The target is the dimerisation and phosphoacceptor region of a signal transduction histidine kinase from Chloroflexota. The site is a mostly helical surface, with a hydrophobic patch bordered by charged and polar side chains.

Target sequence: MPDRTREEWQQRFQEAPDEELIRLLVHDLRGPLTGLISATRLLSTEQTNAEQIRELGQILHRAAHNMELILEAVLEQDRSRRSHLPDDHA

The binder is a 124-residue nanobody, numbered sequentially rather than by an antibody scheme.

Starting sequence: QVQLQQSGGGLVQAGGSLRLSCAASGRSFSFLTFGWFRQAPGKEREFVGGIRWSDGDTTYADSVRGRFTISRDDAKATVYLQMNSLKPEDTAVYYCATRQDLYIPTDPEDYDIWGQGTQVTVSS

Folding the sequences together gives this model.
């Protein structure tokens, strides 16, 4: 399960000031990325039993899903922000 | 399932030290992350620091860095919060929490299992 729903991620980036979007994106991606790197390293370098593989898989899936939702939320906010720019110079 | 039992705490004068304990019981701890949080009256719970059980890696909030140290004892299945150079503003109920992960979240909503809390009071 992701840490937040799609709607909750969207709300988080909608509520952020536009000048903070990149900083918030970097901040929110750091945790899931660390989880991915750590879990894949353990799978690549350590002997793991079937239960441990399942646990690492759950960590990997949650991290990947959170990253997907964060990226979608930032893209939607960027798209929304661009729609408020004046049309005469597009 | 993991259960957390806290101990330590109490009243101490400013400049003093305390050590809090968070004893874990239940299944394997290999892929758990532990966080310490605190909540002063009328305030939100705030991150103090955390530790990744698998390798002992730690992180700390800026307000406590250099004064607080988190460690673990594998044999006792216990995480410790060593608090030095205590200030009155450190007065709070302290909580330990855990979740299955390999990074240390700073948001209390990301933790699944919580200890019962212990009061720390720092007098001037």
């Amino acid at each position: 399960m992701p840490d937040r729903t799609r709607e909750e991620w969207q709300q988080r980036f909608q509520e952020a000031p536009d000048e903070e979007l990149i900083r918030l994106l970097v901040h929110d991606l750091r945790g899931p990325l660390t989880g991915l790197i750590s879990a894949t390293r353990l799978l690549s370098t350590e002997q793991t039993n079937a239960e441990q593989i399942r646990e690492l898989g759950q960590i990997l899936h949650r991290a990947a899903h959170n990253m997907e939702l964060i990226l979608e939320a930032v893209l939607e906010q960027d798209r929304s922000r661009r729609s408020h720019l004046p049309d005469d110079h597009a | 399932q993991v259960q957390l039992q806290q101990s330590g705490g109490g009243l101490v004068q400013a400049g003093g030290s305390l050590r809090l304990s968070c004893a874990a019981s239940g299944r394997s701890f290999s892929f758990l992350t532990f966080g310490w949080f605190r909540q002063a009256p009328g305030k939100e719970r705030e991150f103090v620091g955390g530790i990744r059980w698998s390798d002992g890696d730690t992180t700390y909030a800026d307000s406590v860095r250099g004064r607080f140290t988190i460690s673990r004892d594998d044999a006792k299945a216990t995480v410790y919060l060593q608090m030095n150079s205590l200030k009155p503003e450190d007065t709070a109920v302290y909580y330990c929490a855990t979740r299955q992960d390999l990074y240390i979240p700073t948001d209390p909503e990301d933790y699944d299992i919580w200890g019962q809390g212990t009061q720390v009071t720092v007098s001037s």

Every structure and binding outcome here is a computer prediction, not a measurement. Each variant is compared with the baseline, the best design so far, and residues belong to the binder unless marked as the target's.

## Positions 31, 52 and 100

What do phenylalanine 31 to tryptophan, arginine 52 to glutamine and glutamine 100 to valine together do to binding? They are predicted to impair it severely.

In the baseline, Phe31 in CDR1 rests against the target's Leu42, Gln52, Glu55 and Leu56, while Arg52 in CDR2 only grazes the target. Gln100 in CDR3 lies against target Glu55 and Ile59, hydrogen bonding to Gln58 and, through a backbone bond, Arg62. The variant has no reliable modelled placement, and no single substitution can be blamed.

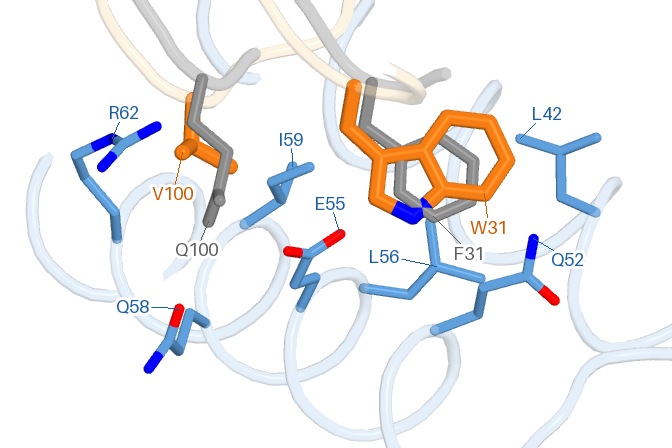
Phenylalanine 31 to tryptophan and glutamine 100 to valine near target Leu42, Glu55 and Ile59, with old side chains gray, new ones orange and target residues blue. Only one of the repeated predictions is pictured each time, with dashes for its possible hydrogen bonds; a bond that most other predictions lack is treated as absent in the text.

## Alanine at 102

What does leucine 102 to alanine do to affinity? It sharply reduces predicted affinity.

Leu102 in CDR3 nestles among the target's Ser38, Ala39, Leu42 and Ile59. With alanine, no dependable complex emerges, probably because a methyl group leaves this hydrophobic pocket largely empty.

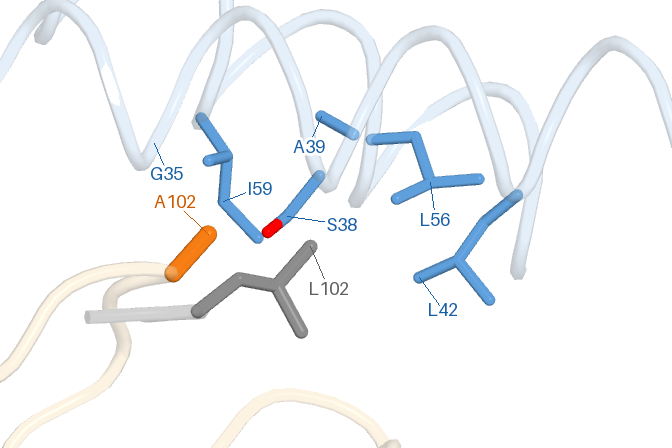
Leucine 102 to alanine beside target Ser38, Ala39, Leu42 and Ile59.

## Phenylalanine at 102

What should we expect from leucine 102 to phenylalanine? Probably little change in predicted binding strength.

The ring keeps leucine's partners and also reaches target Leu56, while Ser30 gains a backbone hydrogen bond to target Glu55. The pocket seems to accept a somewhat larger hydrophobic group without rewarding it, so leucine stays.

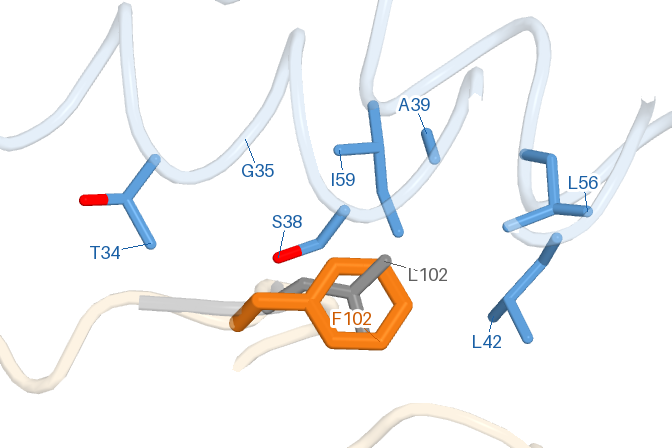
Leucine 102 to phenylalanine beside target Ala39, Leu42, Leu56 and Ile59.

## Tyrosine at 100

Does glutamine 100 to tyrosine loosen the binder's hold? Yes, the predicted hold is far weaker.

The variant cannot be placed on the target with confidence. Glutamine's slim, flexible side chain may fit between target Glu55, Gln58 and Ile59 in a way that a rigid ring cannot.

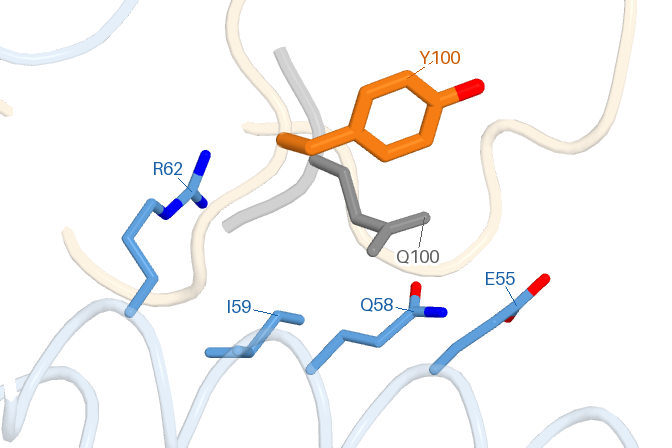
Glutamine 100 to tyrosine beside target Glu55, Gln58, Ile59 and Arg62.

## Tryptophan at 102

What is the consequence of leucine 102 to tryptophan? Greatly reduced binding, by prediction.

Leucine's snug fit gives way to an uncertain complex. Since phenylalanine is tolerated, the likely explanation is that tryptophan's double ring exceeds the space available.

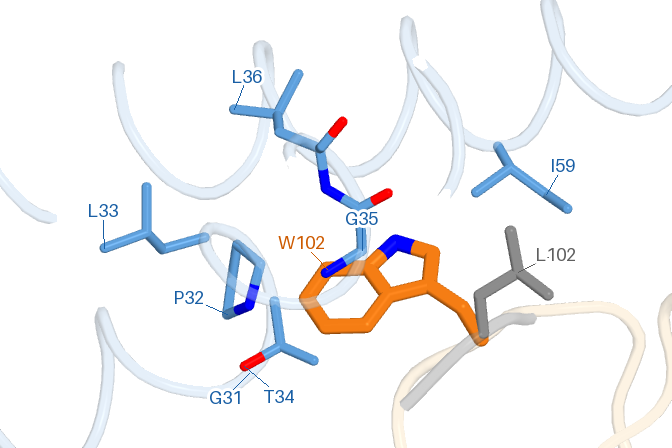
Leucine 102 to tryptophan, with the variant laid onto the earlier design's pose, near target Gly31, Thr34, Gly35 and Ile59.

## Positions 31, 54 and 109

How do phenylalanine 31 to tyrosine, serine 54 to lysine and glutamate 109 to arginine affect binding? Together they are predicted to improve it.

Tyr31 keeps the old ring's partners. Neither Ser54 in CDR2 nor Glu109 in CDR3 had a lasting contact, but Lys54 now lies along target Leu42 and forms a salt bridge with Glu46. Lysine suits such a border, having a greasy stem and a charged tip. Arg109 leans on target Arg4 despite their matching charges. The credit cannot be divided, and all three enter the baseline.

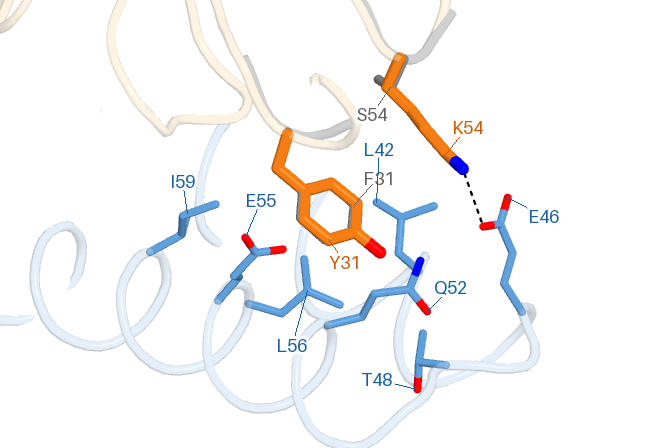
Phenylalanine 31 to tyrosine and serine 54 to lysine near target Leu42, Glu46, Gln52 and Glu55.

## Leucine at 52

What does arginine 52 to leucine do to affinity? It raises predicted affinity.

Arg52 only brushes target Thr34 and Ser38, and leucine makes no consistent contact at all. Elsewhere, Tyr103 gains contact with target Pro32, and Arg109 stops leaning on target Arg4. These shifts do not clearly explain the gain, which may be indirect. Leu52 is carried forward.

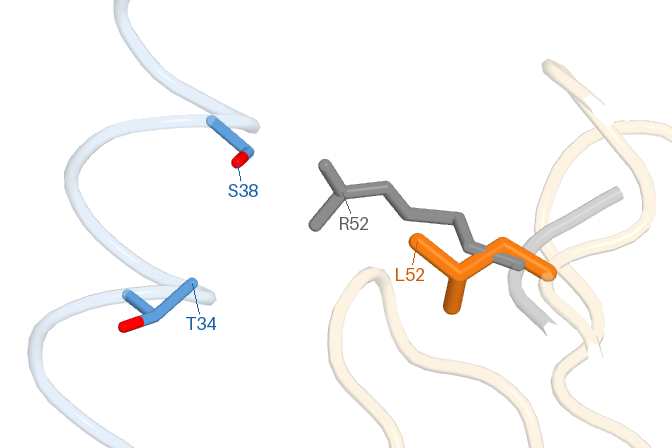
Arginine 52 to leucine near target Thr34 and Ser38.

## Positions 28 and 110

What should serine 28 to lysine and aspartate 110 to glutamine do? Probably strengthen binding, according to the prediction.

Asp110 in CDR3 forms a salt bridge with target Arg4, but also presses against the similarly negative target Asp3. Neutral glutamine gives up the bridge and hydrogen bonds to Asp3, plausibly relieving repulsion.

In CDR1, Lys28 loses serine's faint touch on target Glu55, while nearby Ser30 gains hydrogen bonds with target Gln52 and Glu55. Either substitution could be responsible, and both join the baseline.

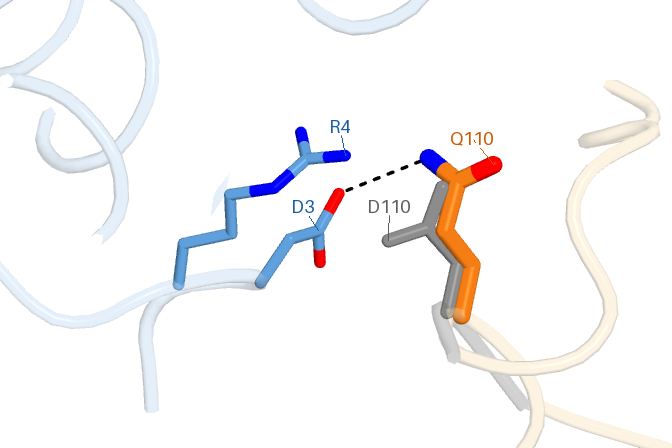
Aspartate 110 to glutamine beside target Asp3 and Arg4.

## Positions 102 and 109

Do leucine 102 to threonine and arginine 109 to threonine loosen the hold? Yes, the modelled hold is reduced.

Thr102 hydrogen bonds to target Ser38 but no longer reaches Ile59, and Thr109 merely skims target Pro2. Tyr103 gains contacts, but Tyr31 and Lys54 lose some packing and Asp107 loses its salt bridge to target Arg4. A small polar residue may be a poor trade for leucine, though the pairing leaves that uncertain. Both are dropped.

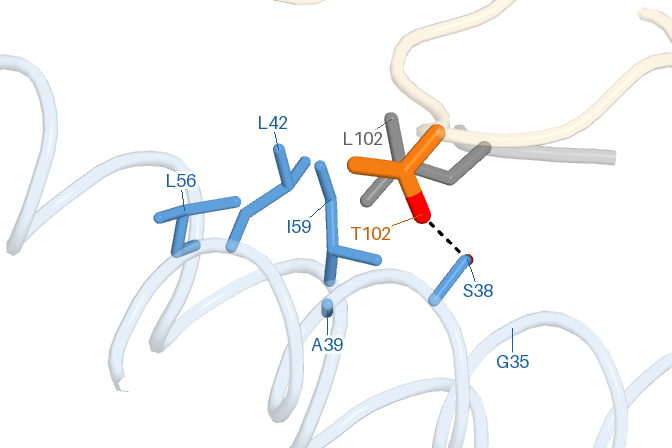
Leucine 102 to threonine beside target Ser38, Ala39, Leu42 and Ile59.

## Positions 99 and 102

What follows from arginine 99 to lysine with leucine 102 to isoleucine? Much poorer predicted binding.

Lys99 in CDR3 preserves the salt bridge to target Asp3. It remains near the positive target Arg62, but without arginine's packing against it. Ile102, which branches closer to the backbone than leucine, loses target Leu42. Gln100 gains a hydrogen bond to target Glu55, yet the lost packing at either position may matter more. The baseline stands.

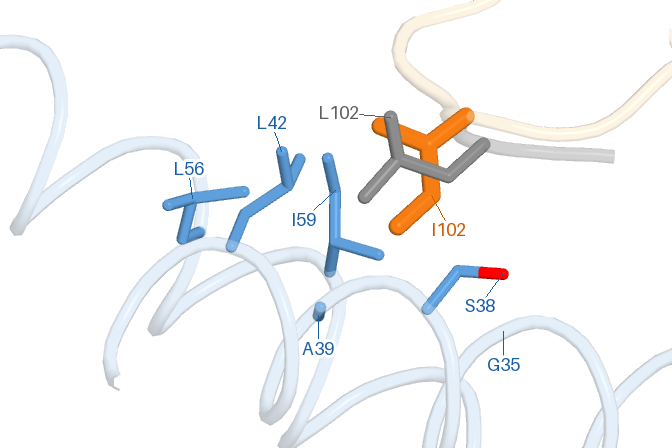
Leucine 102 to isoleucine beside target Ser38, Ala39, Leu42 and Ile59.

## Phenylalanine at 103

Tyrosine 103 to phenylalanine: any effect on binding? Essentially none is predicted.

Both rings lie on the target's Gly31, Pro32 and Thr34, where glycine's lack of a side chain leaves room for a flat group. The hydroxyl appears dispensable, but removing it gains nothing, so Tyr103 remains in CDR3.

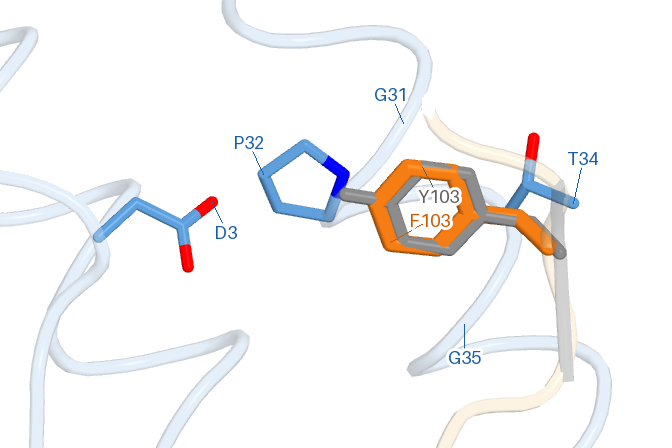
Tyrosine 103 to phenylalanine beside target Gly31, Pro32 and Thr34.

## Tyrosine at 29

What does phenylalanine 29 to tyrosine do to affinity? It leaves predicted affinity about the same.

Either ring at this CDR1 position rests on target Glu55, and the added hydroxyl finds no new partner. The baseline keeps Phe29.

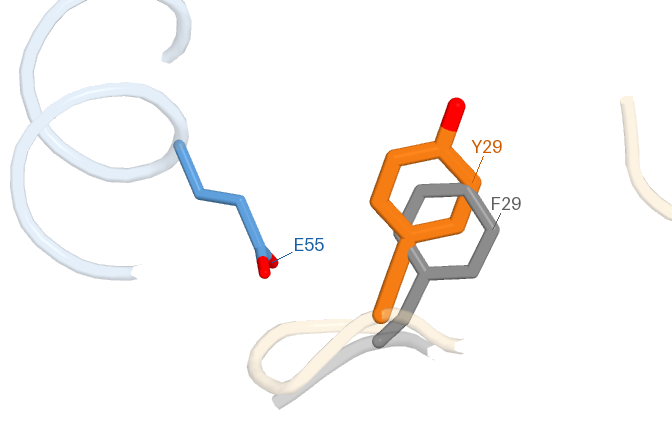
Phenylalanine 29 to tyrosine beside target Glu55.

## Glutamate at 107

What would we expect of aspartate 107 to glutamate? Probably stronger binding, going by the prediction.

Both acids form a salt bridge from CDR3 to target Arg4. With glutamate, Arg109 also settles against Arg4 again and gains a salt bridge to target Glu8. The extra methylene may let the loop keep one charge pair while reaching another. Glu107 enters the baseline.

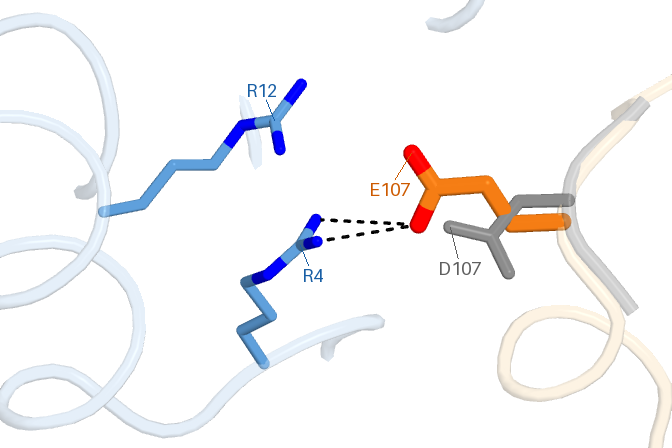
Aspartate 107 to glutamate near target Arg4 and Arg12.

## Threonine at 31

Does tyrosine 31 to threonine weaken the hold? Yes, the predicted hold drops steeply.

In the baseline, Tyr31 spans the target's Leu42, Gln52, Glu55, Leu56 and Ile59, with a backbone hydrogen bond to Glu55. Threonine retains only Ile59. Arg27 also loses its salt bridge to target Glu51, and Ser30 lets go of target Gln52. The ring seems both to cover the patch and to position the rest of CDR1, so it stays.

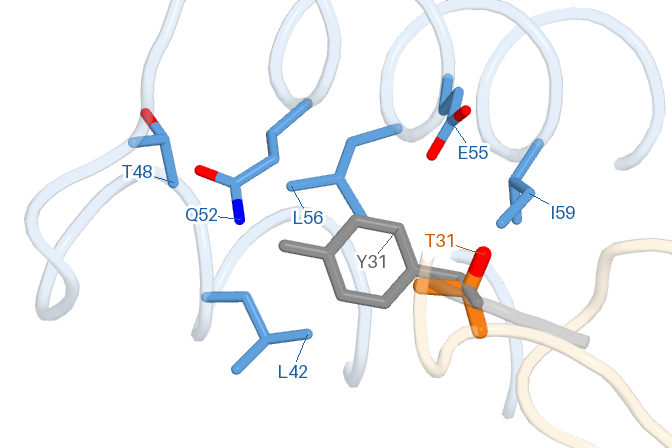
Tyrosine 31 to threonine beside target Leu42, Gln52, Glu55, Leu56 and Ile59.

## Tyrosine at 99

What is the result of arginine 99 to tyrosine? A large fall in computed binding.

Tyrosine touches target Pro2 and hydrogen bonds to Asp3 and Arg62, but cannot reproduce arginine's salt bridge to Asp3. Gln110 also loses that target aspartate, and Lys54 slips off target Leu42. Arginine's charge and shape appear to be worth its proximity to the positive Arg62, and it is retained.

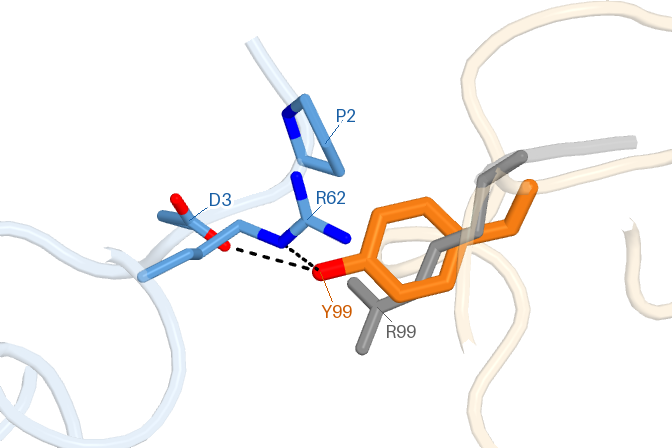
Arginine 99 to tyrosine beside target Pro2, Asp3 and Arg62.

## Positions 30, 99 and 109

How do serine 30 to histidine, arginine 99 to lysine and arginine 109 to glycine affect binding? They are predicted to impair it.

His30 adds contact with target Glu55 but gives up serine's hydrogen bond to target Gln52. Lys99 again keeps the bridge to target Asp3 without packing on Arg62, and Gly109 forfeits the contacts with target Arg4 and Glu8. Tyr103 gains a hydrogen bond to target Asp3, while Asp112 loses its salt bridge to target Arg62. Any of the substitutions could contribute, and none is kept.

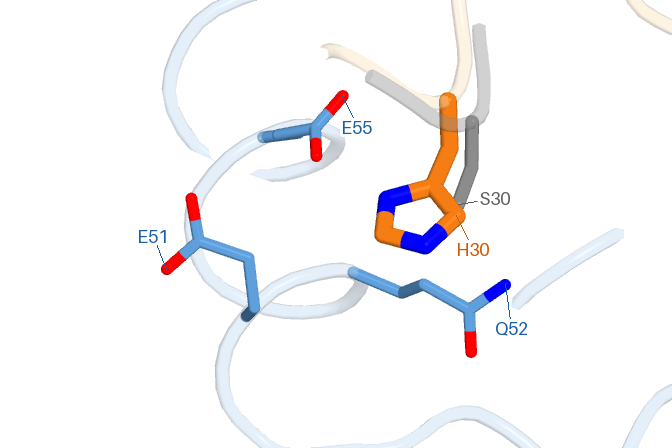
Serine 30 to histidine beside target Glu51, Gln52 and Glu55.

## Glutamate at 101

What does aspartate 101 to glutamate do to affinity? It leaves modelled affinity roughly unchanged.

Either acid in this CDR3 position pairs with target Arg62, though with glutamate Asp112 loses its own bridge to that arginine. Extra length offers no evident advantage here, so Asp101 stays.

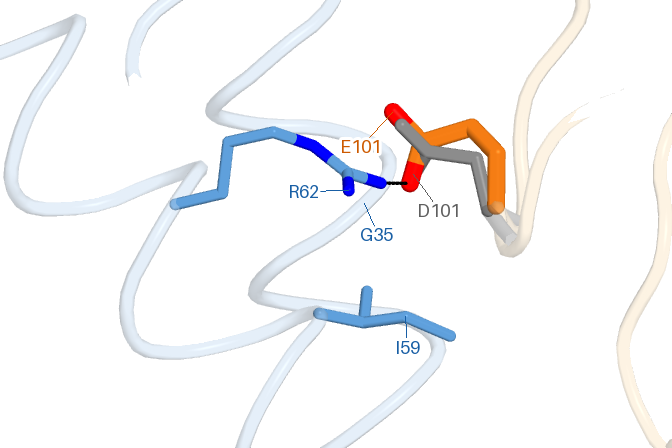
Aspartate 101 to glutamate near target Gly35, Ile59 and Arg62.

## What this target wants

The best design is the baseline established by aspartate 107 to glutamate. It carries Lys28, Tyr31, Leu52, Lys54, Glu107, Arg109 and Gln110, and is predicted to bind far better than the start, with a confidently modelled interface.

Final sequence: QVQLQQSGGGLVQAGGSLRLSCAASGRKFSYLTFGWFRQAPGKEREFVGGILWKDGDTTYADSVRGRFTISRDDAKATVYLQMNSLKPEDTAVYYCATRQDLYIPTEPRQYDIWGQGTQVTVSS

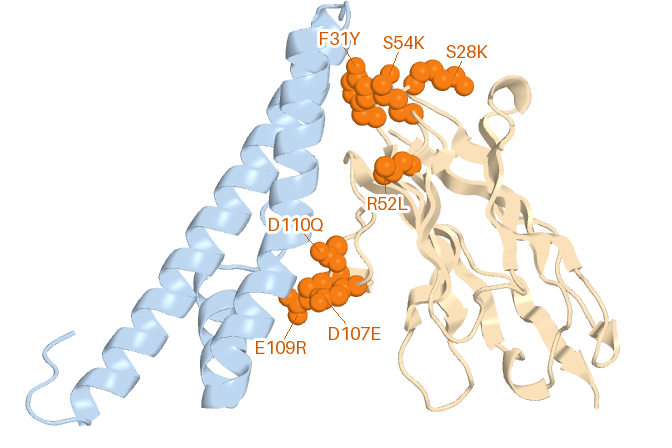
The whole final complex, with the target pale blue, the binder pale orange and side chains that differ from the start as orange spheres.

The predictions favor covering the target's hydrophobic patch around Leu42, Leu56 and Ile59 with a single aromatic ring at binder position 31 and leucine or phenylalanine at 102. Another ring at 103, with or without a hydroxyl, suits the surface at target Gly31. Leucine is preferred to arginine at binder position 52, for reasons the contacts leave unclear.

Around this core, they favor complementary charges: Arg99 for target Asp3, an acid at 101 for target Arg62, and Glu107 for target Arg4. The best design also pairs Lys54 with target Glu46, Arg109 with target Glu8 and neutral Gln110 with target Asp3, although those substitutions were never tested alone.

The predictions argue against alanine or tryptophan at 102, threonine at 31, and tyrosine at 99 or 100. Throughout, they tend to favor preserving the core's fit and refining the charged edge around it.